Biochemist: The target is a DUF3168 domain-containing protein from Viridibacillus, possibly just one domain of it: MAYELPFLDLQIAIIKKLKSDPALMAKAKGVFDAVQKNQAFPYITVGEPFSMPFDTKHSTGEELNLTIHVWSQYNGKREAYELLSMCQSQLMHRGYDVTGFKIESIVRKGTQVFDDVDASTKHGVLNMKYTITNK

The starting design is an 89-residue minibinder: MSERLFELPFYVESRRQVPLDEEELAELEKIDVDEFVEKKIEQLKKEGLKLMVPLFDEPLDLKKASEEELKQIKEIMRQFVERRKRRLQ

Predicted complex (target, then binder):
Amino acid sequence: MAYELPFLDLQIAIIKKLKSDPALMAKAKGVFDAVQKNQAFPYITVGEPFSMPFDTKHSTGEELNLTIHVWSQYNGKREAYELLSMCQSQLMHRGYDVTGFKIESIVRKGTQVFDDVDASTKHGVLNMKYTITNK
Amino acid sequence: MSERLFELPFYVESRRQVPLDEEELAELEKIDVDEFVEKKIEQLKKEGLKLMVPLFDEPLDLKKASEEELKQIKEIMRQFVERRKRRLQ
Repeated sequence: MAYELPFLDLQIAIIKKLKSDPALMAKAKGVFDAVQKNQAFPYITVGEPFSMPFDTKHSTGEELNLTIHVWSQYNGKREAYELLSMCQSQLMHRGYDVTGFKIESIVRKGTQVFDDVDASTKHGVLNMKYTITNK
Repeated sequence: MSERLFELPFYVESRRQVPLDEEELAELEKIDVDEFVEKKIEQLKKEGLKLMVPLFDEPLDLKKASEEELKQIKEIMRQFVERRKRRLQ
């Protein structure tokens, strides 16, 4: 009846895409869909996708936004920036393992690294927008 | 197994995600999602916390947020709250 939105399928495909990069996985302790207690740094989490009704609907597909998070305790912001750069590079290349939909375009919207109030943790964000169509 | 609370996609100054606790989840079965979102926003404002919100490039103080920013935040929250409510059913 109502179609399951491809949110979870896209999120899963993104996680798989990141995990398929041996260089990234040599540096990150894991890629998750949610933060786990006592997770060793550095690690990556992939937020759930969402759509915004204020986006222009000129495309023939659904536009889904999401954020990639990196978490680092390196003394300085270098590790977080490096991980974000590696994530961006991997996600902008073709080769997603997806079934039931097609990724029409991928747009990188921005990156930032913030110091935590606890000065030992750095939190990096990479905002992405995917345009997808059902087949 | 049942230890996890549902989370919203907002972070308190690069810390932990904003949770939905068991009382809030039970309330979702009784009240409208839009009403719940309004109440959650007011709670977060009173707590005086800055939030890392998807789509935004820097932490946001909800008390200083513009009408447009609040509209975007509420829409994001509404979608995630709606997803959580469906999981309870």

Where does it sit?

Structural biologist: On a face built from the target's strands, including His69, Trp71 and Phe114, with loop residues such as Phe50 and Asp116 and a little helix around Phe7. Every structure and outcome we discuss is computed, not measured.

Biochemist: What does the mutant D57S+E58Q+P59V+E75L do?

Structural biologist: It is predicted to be harmless but no help, so the starting design remains the incumbent. In the binder's loop, Ser57 gains a hydrogen bond to target Asn127, while positions 58 and 59 meet target Phe114 much as before. On helix 3, Leu75 keeps the glutamate's contact with target Pro53 but loses target Met52. Gains and losses may cancel.

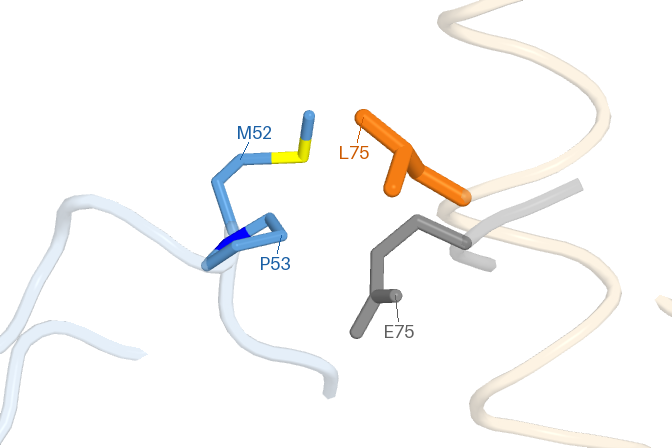
E75L beside target Met52 and Pro53, with the old side chain gray, the new one orange and target residues blue. Dashes in these pictures mark polar contacts in a single prediction; a bond that most other predictions lack is treated as absent in the text.

Biochemist: And K71R, on helix 3?

Structural biologist: The predicted effect is neutral, and the incumbent stays. Neither lysine nor arginine holds a steady contact with the target, and new polar contacts elsewhere bring no evident benefit.

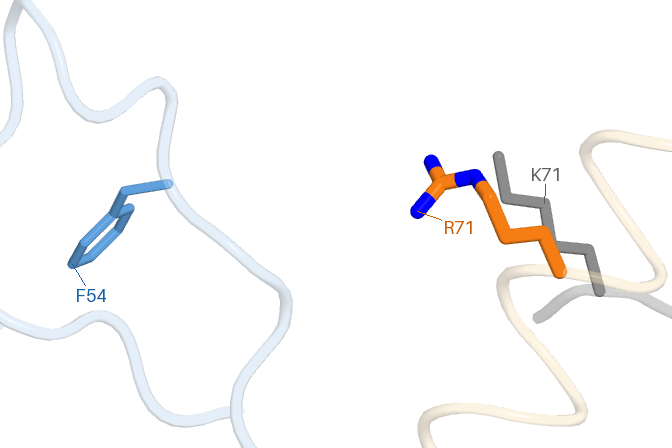
K71R with target Phe54.

Biochemist: What about removing that charge with K71L?

Structural biologist: That is predicted to be harmless too, and is not kept. Leucine also finds no lasting partner, suggesting that this position contributes little to the interface.

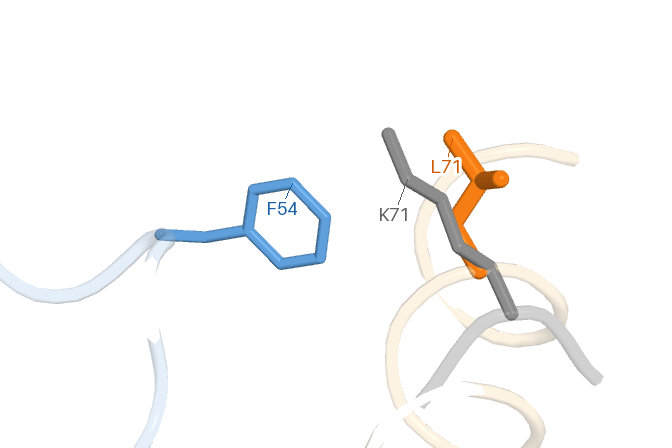
K71L with target Phe54.

Biochemist: How does D57Y fare in the loop?

Structural biologist: The predicted effect is strongly positive, and this mutant becomes the incumbent. Aspartate only grazed target Gln112 and Phe114. Tyrosine lies against the target's Gly110, Thr111, Gln112 and Asn127 and hydrogen-bonds to the backbone of its Lys109. Glycine leaves a strand's surface exposed, which probably suits a flat ring with a polar tip. Binder Leu55 also gains a backbone hydrogen bond to target Asn127.

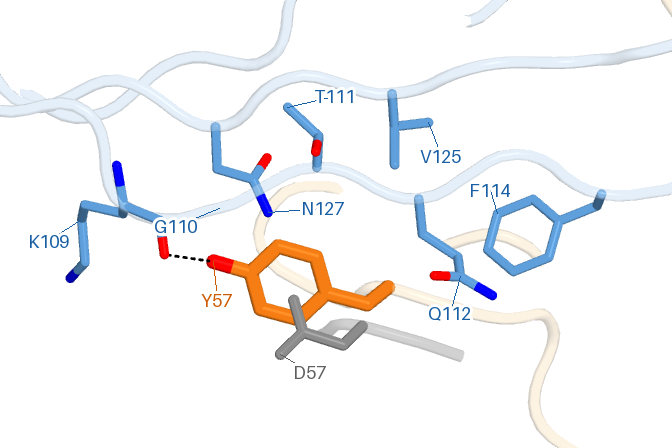
D57Y with the target's Lys109 to Gln112 stretch and Asn127.

Biochemist: What happens with M52Y, in the same binder loop?

Structural biologist: It is predicted to be very harmful. Tyrosine keeps methionine's contacts with target Phe114 and His123 and adds a hydrogen bond to target Asp116. However, binder Ser14 loses its side-chain bond to that aspartate, so the ring may be displacing an existing partner.

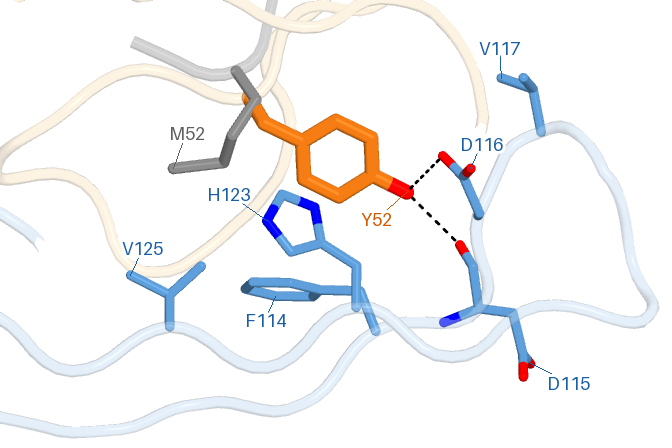
M52Y with target Phe114, Asp116 and His123.

Biochemist: And R15Q+M52I+E58D+E68K?

Structural biologist: Here the predicted effect is negative. On binder strand 2, Gln15 retains arginine's packing against target Val35, Phe41 and Trp71 and adds a hydrogen bond to target Tyr43. Binder Ile52 keeps methionine's partners, Asp58 remains marginal, and position 68 stays out of contact. Binder Leu55 loses its backbone bond to target Asn127, but no single change can be blamed.

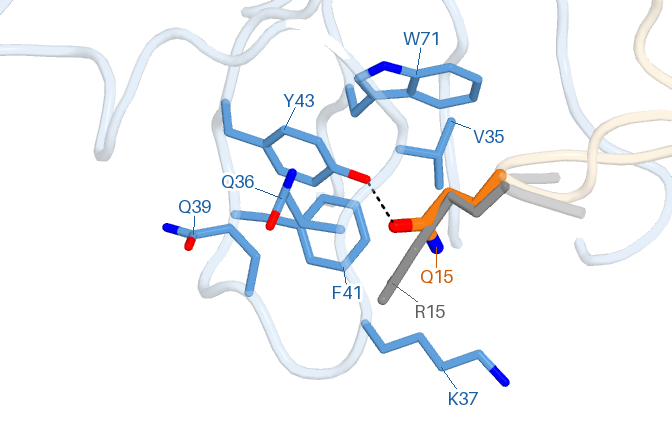
R15Q with target Val35, Phe41, Tyr43 and Trp71.

Biochemist: What does S14G do, in the turn between the binder's strands?

Structural biologist: Its predicted effect is strongly negative. Serine hydrogen-bonded to target Asp116 through both backbone and side chain, and touched target Asp118. Glycine merely brushes target Asp115, the binder shifts, and its Arg15 leaves target Val35 and Phe41. In this incumbent, the serine seems to steady the turn.

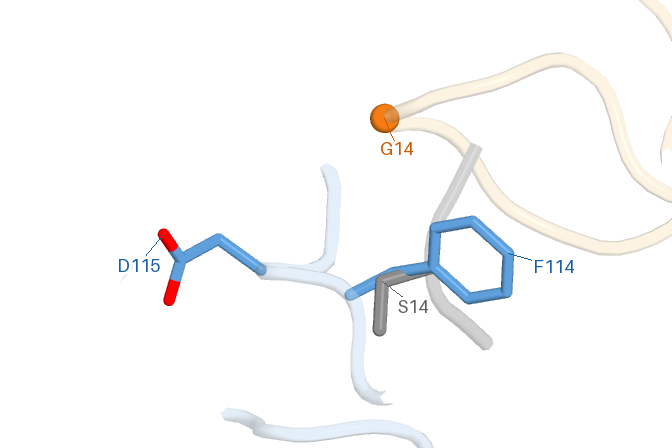
S14G with target Phe114 and Asp115, the old binder laid onto the new pose.

Biochemist: And next door, E13P?

Structural biologist: That change is predicted to be very harmful. Glutamate only skimmed target Asp116 and Val117, and proline makes no stable contact. Lacking an amide hydrogen, proline may distort the end of strand 1, which would explain why binder Ser14 loses its side-chain bond to target Asp116.

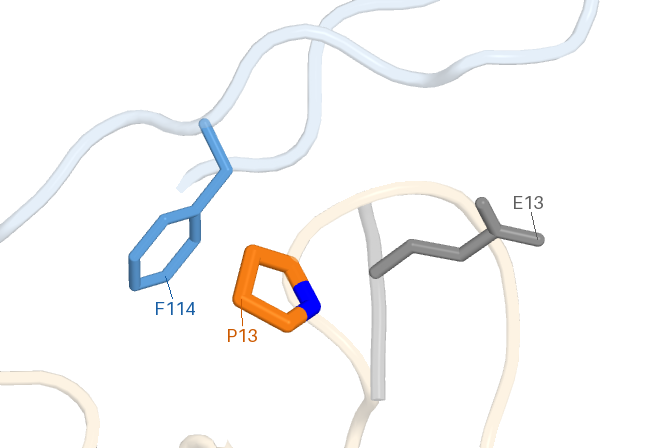
E13P with target Phe114, the old binder laid onto the new pose.

Biochemist: How about Q17I, on strand 2?

Structural biologist: The model gives a large negative effect. Glutamine rested on target Val35, whereas isoleucine finds no partner. The binder moves, and its Ser14 lets go of target Asp116. A more hydrophobic residue does not guarantee better packing, even near a valine.

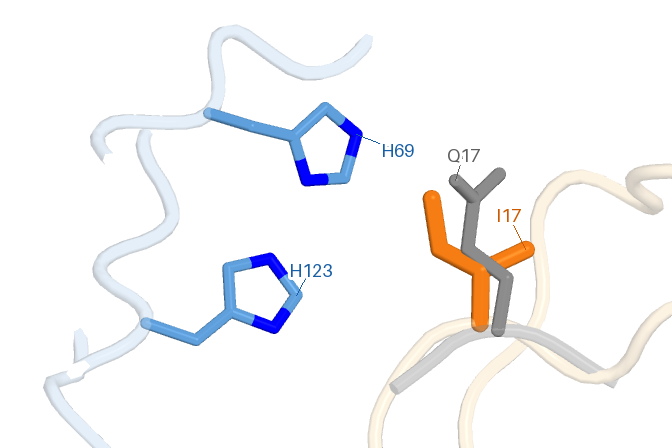
Q17I with target His69 and His123, the old binder laid onto the new pose.

Biochemist: Back in the loop, what about F56S?

Structural biologist: It is predicted to be harmful. Phenylalanine had only glancing contact with target Val125 and Asn127, and serine gains a backbone hydrogen bond to the latter. Binder Glu75 loses target Met52, but the contacts don't really explain the decline.

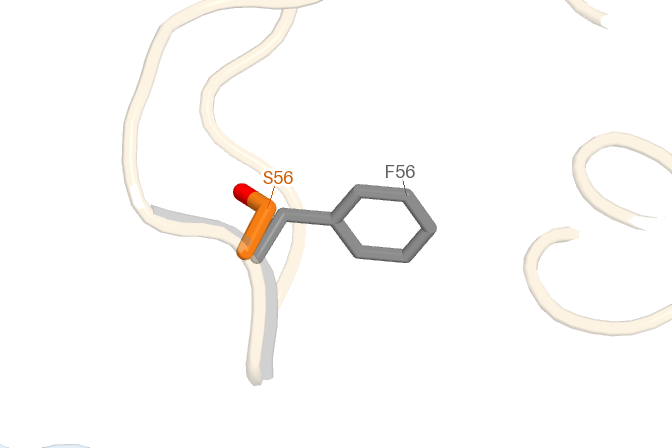
F56S, with no target residue close enough to be drawn.

Biochemist: What comes of L55T+P59K+R83D+R87Y?

Structural biologist: The predicted effect is severely negative, and the binder's placement becomes too uncertain to read new contacts. Previously, binder Leu55 lay against target Phe50 and Met52, binder Pro59 against target Phe114, and binder Arg87 had no steady partner. On helix 3, Arg83 touched target Phe7, bonded to the backbone of target Pro49 and formed a salt bridge with target Glu48. Aspartate could repel that glutamate, though its effect isn't isolated.

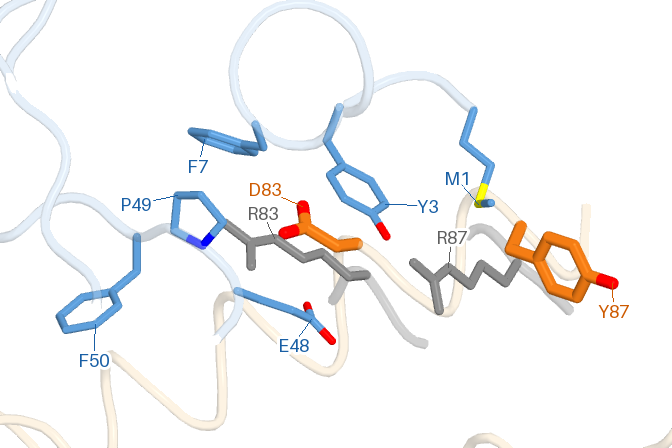
R83D and R87Y with target Phe7, Glu48 and Pro49, the mutant laid onto the earlier design's pose.

Biochemist: And S14G+L49P+L55G+F56S?

Structural biologist: This combination is predicted to be helpful, and becomes the incumbent with Tyr57 retained. Binder Gly14 gives up serine's bonds to target Asp116, and Pro49, like the leucine it replaces, has no steady contact. Binder Gly55 loses leucine's packing but keeps backbone hydrogen bonds to target Thr67 and Asn127, and binder Ser56 adds a backbone bond to that asparagine. Elsewhere, binder Pro9 reaches target Glu48, and binder Tyr11 bonds to target Thr45.

S14G and F56S were each predicted to be harmful alone, so context matters. Perhaps the smaller residues together let the loop settle against the target's strands, but no one change earns the credit.

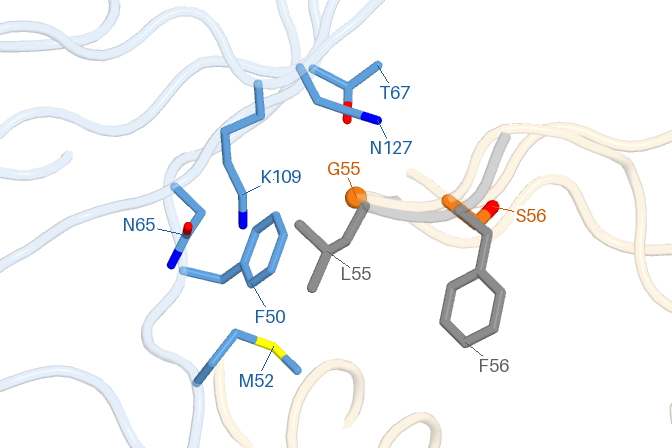
L55G and F56S with target Phe50, Met52, Thr67 and Asn127.

Biochemist: What does Y57R do to that incumbent?

Structural biologist: It is predicted to be very harmful. Arginine keeps the hydrogen bond to target Lys109's backbone, but loses tyrosine's bond to target Gly110 and its packing along that strand and against target Asn127. Reach alone apparently cannot replace the ring's broad surface.

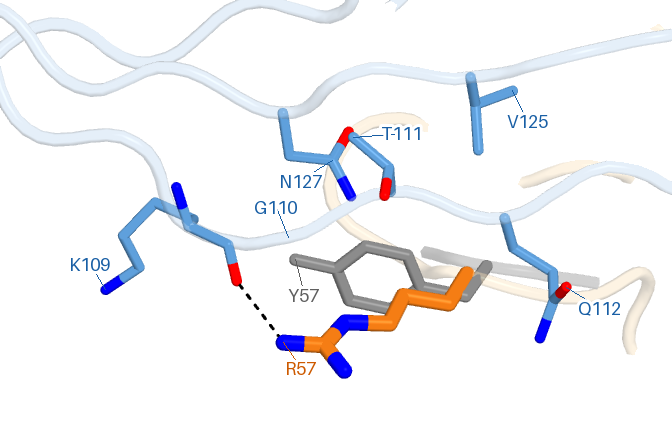
Y57R with the target's Lys109 to Gln112 stretch and Asn127.

Biochemist: And Q72M, on helix 3?

Structural biologist: The predicted effect is negative. Glutamine and methionine both lean on target Met52, so the contacts leave the difference unexplained.

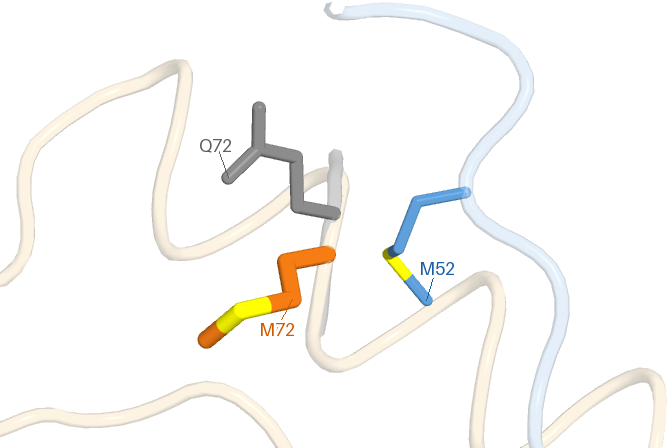
Q72M with target Met52, the old binder laid onto the new pose.

Biochemist: How does R4K+M52Y+S56F+Y57A turn out?

Structural biologist: The predicted effect is strongly negative, and the binder shifts. Its Lys4 still touches target Asp33, but lacks arginine's salt bridge there and its hydrogen bond to target Gln11. Binder Tyr52 loses target Val125, Phe56 gives up the backbone bond to target Asn127, and Ala57 keeps only faint contacts. Losing the ring at 57 plausibly contributes, but M52Y was also unfavorable alone.

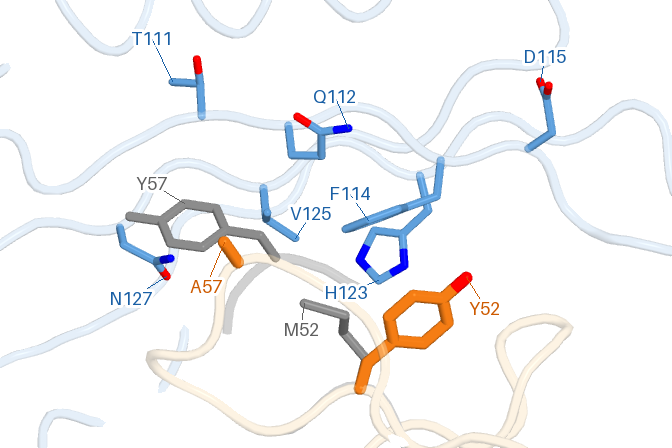
Y57A and M52Y with target Gln112, Phe114, His123, Val125 and Asn127.

Biochemist: What about I76F, on helix 3?

Structural biologist: That is predicted to be very harmful. Phenylalanine meets target Phe50 and Met52 just as isoleucine did, while binder Gln79 stops packing against target Ser51. The ring may be too bulky for the helix to sit closely.

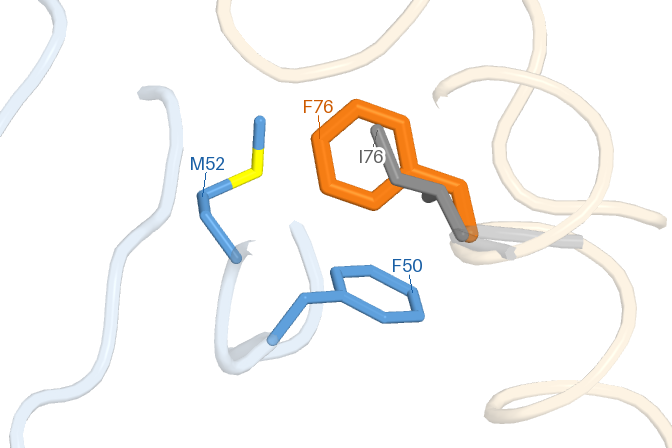
I76F with target Phe50 and Met52.

Biochemist: And R87F, near that helix's end?

Structural biologist: A large negative effect is predicted. Arginine only brushed target Met1 and Leu8, and phenylalanine holds no contact. The binder repositions, pulling its Tyr11 from target Thr45 and His69. The local contacts don't explain such a response.

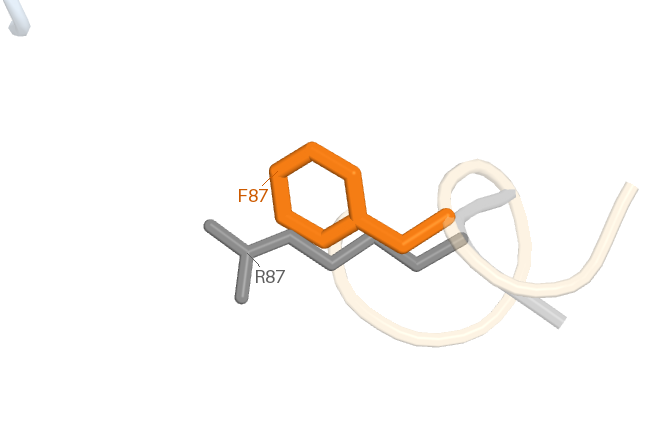
R87F, the old binder laid onto the new pose, with no target residue close enough to be drawn.

Biochemist: What does R15M do on strand 2?

Structural biologist: It is predicted to be very harmful. Arginine lay against target Phe41, Trp71 and Thr121 and formed a salt bridge with target Asp118. Methionine only grazes target Trp71 and Asp116, and the pose changes. Since glutamine kept the aromatic contacts in an earlier mutant, a polar tip may help hold this side chain in place.

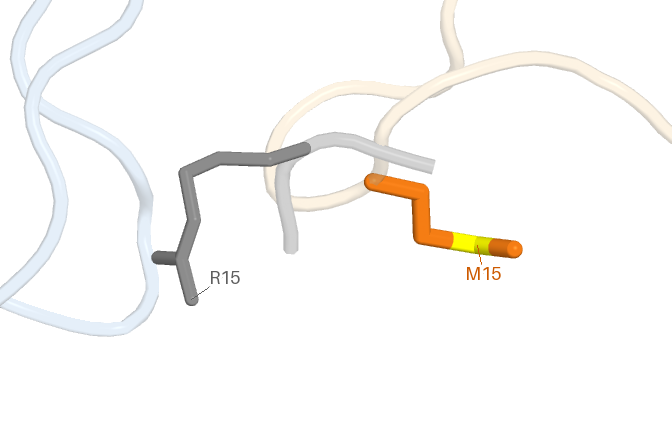
R15M, the old binder laid onto the new pose, with no target residue close enough to be drawn.

Biochemist: Which design is best overall?

Structural biologist: The incumbent carrying S14G+L49P+L55G+F56S+D57Y, predicted to be far better than the start, with a confidently modelled interface: MSERLFELPFYVEGRRQVPLDEEELAELEKIDVDEFVEKKIEQLKKEGPKLMVPGSYEPLDLKKASEEELKQIKEIMRQFVERRKRRLQ

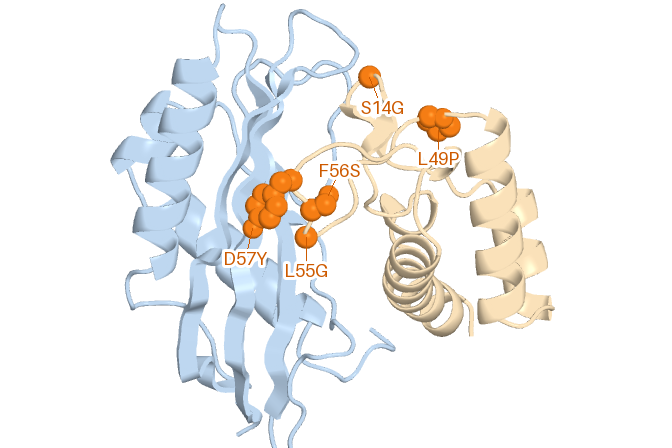
The final complex, with the target pale blue, the binder pale orange and the side chains that differ from the start as orange spheres.

Biochemist: So what does this target want from a binder?

Structural biologist: The predictions most clearly favor tyrosine at binder position 57, lying along the target's Lys109 to Gln112 strand. Before it, they favor loop backbone bonding to target Thr67 and Asn127, with small residues at 55 and 56 supported only within the combination that includes Gly14 and Pro49.

They also favor flexible binder Met52 against target Phe114 and His123, binder Arg15 spanning the target's Phe41, Trp71 and Asp118, and compact, hydrophobic binder Ile76 against target Phe50 and Met52. Binder Tyr11 on target His69 and Trp71, and binder Arg83 and Arg84 paired with target Glu48, also carry the modelled interface, though none is changed in isolation.

On the binder, the predictions argue against aromatic rings at 52, 76 and 87, proline at 13, hydrophobic replacements for Arg15, Gln17 or Gln72, and making S14G or F56S alone.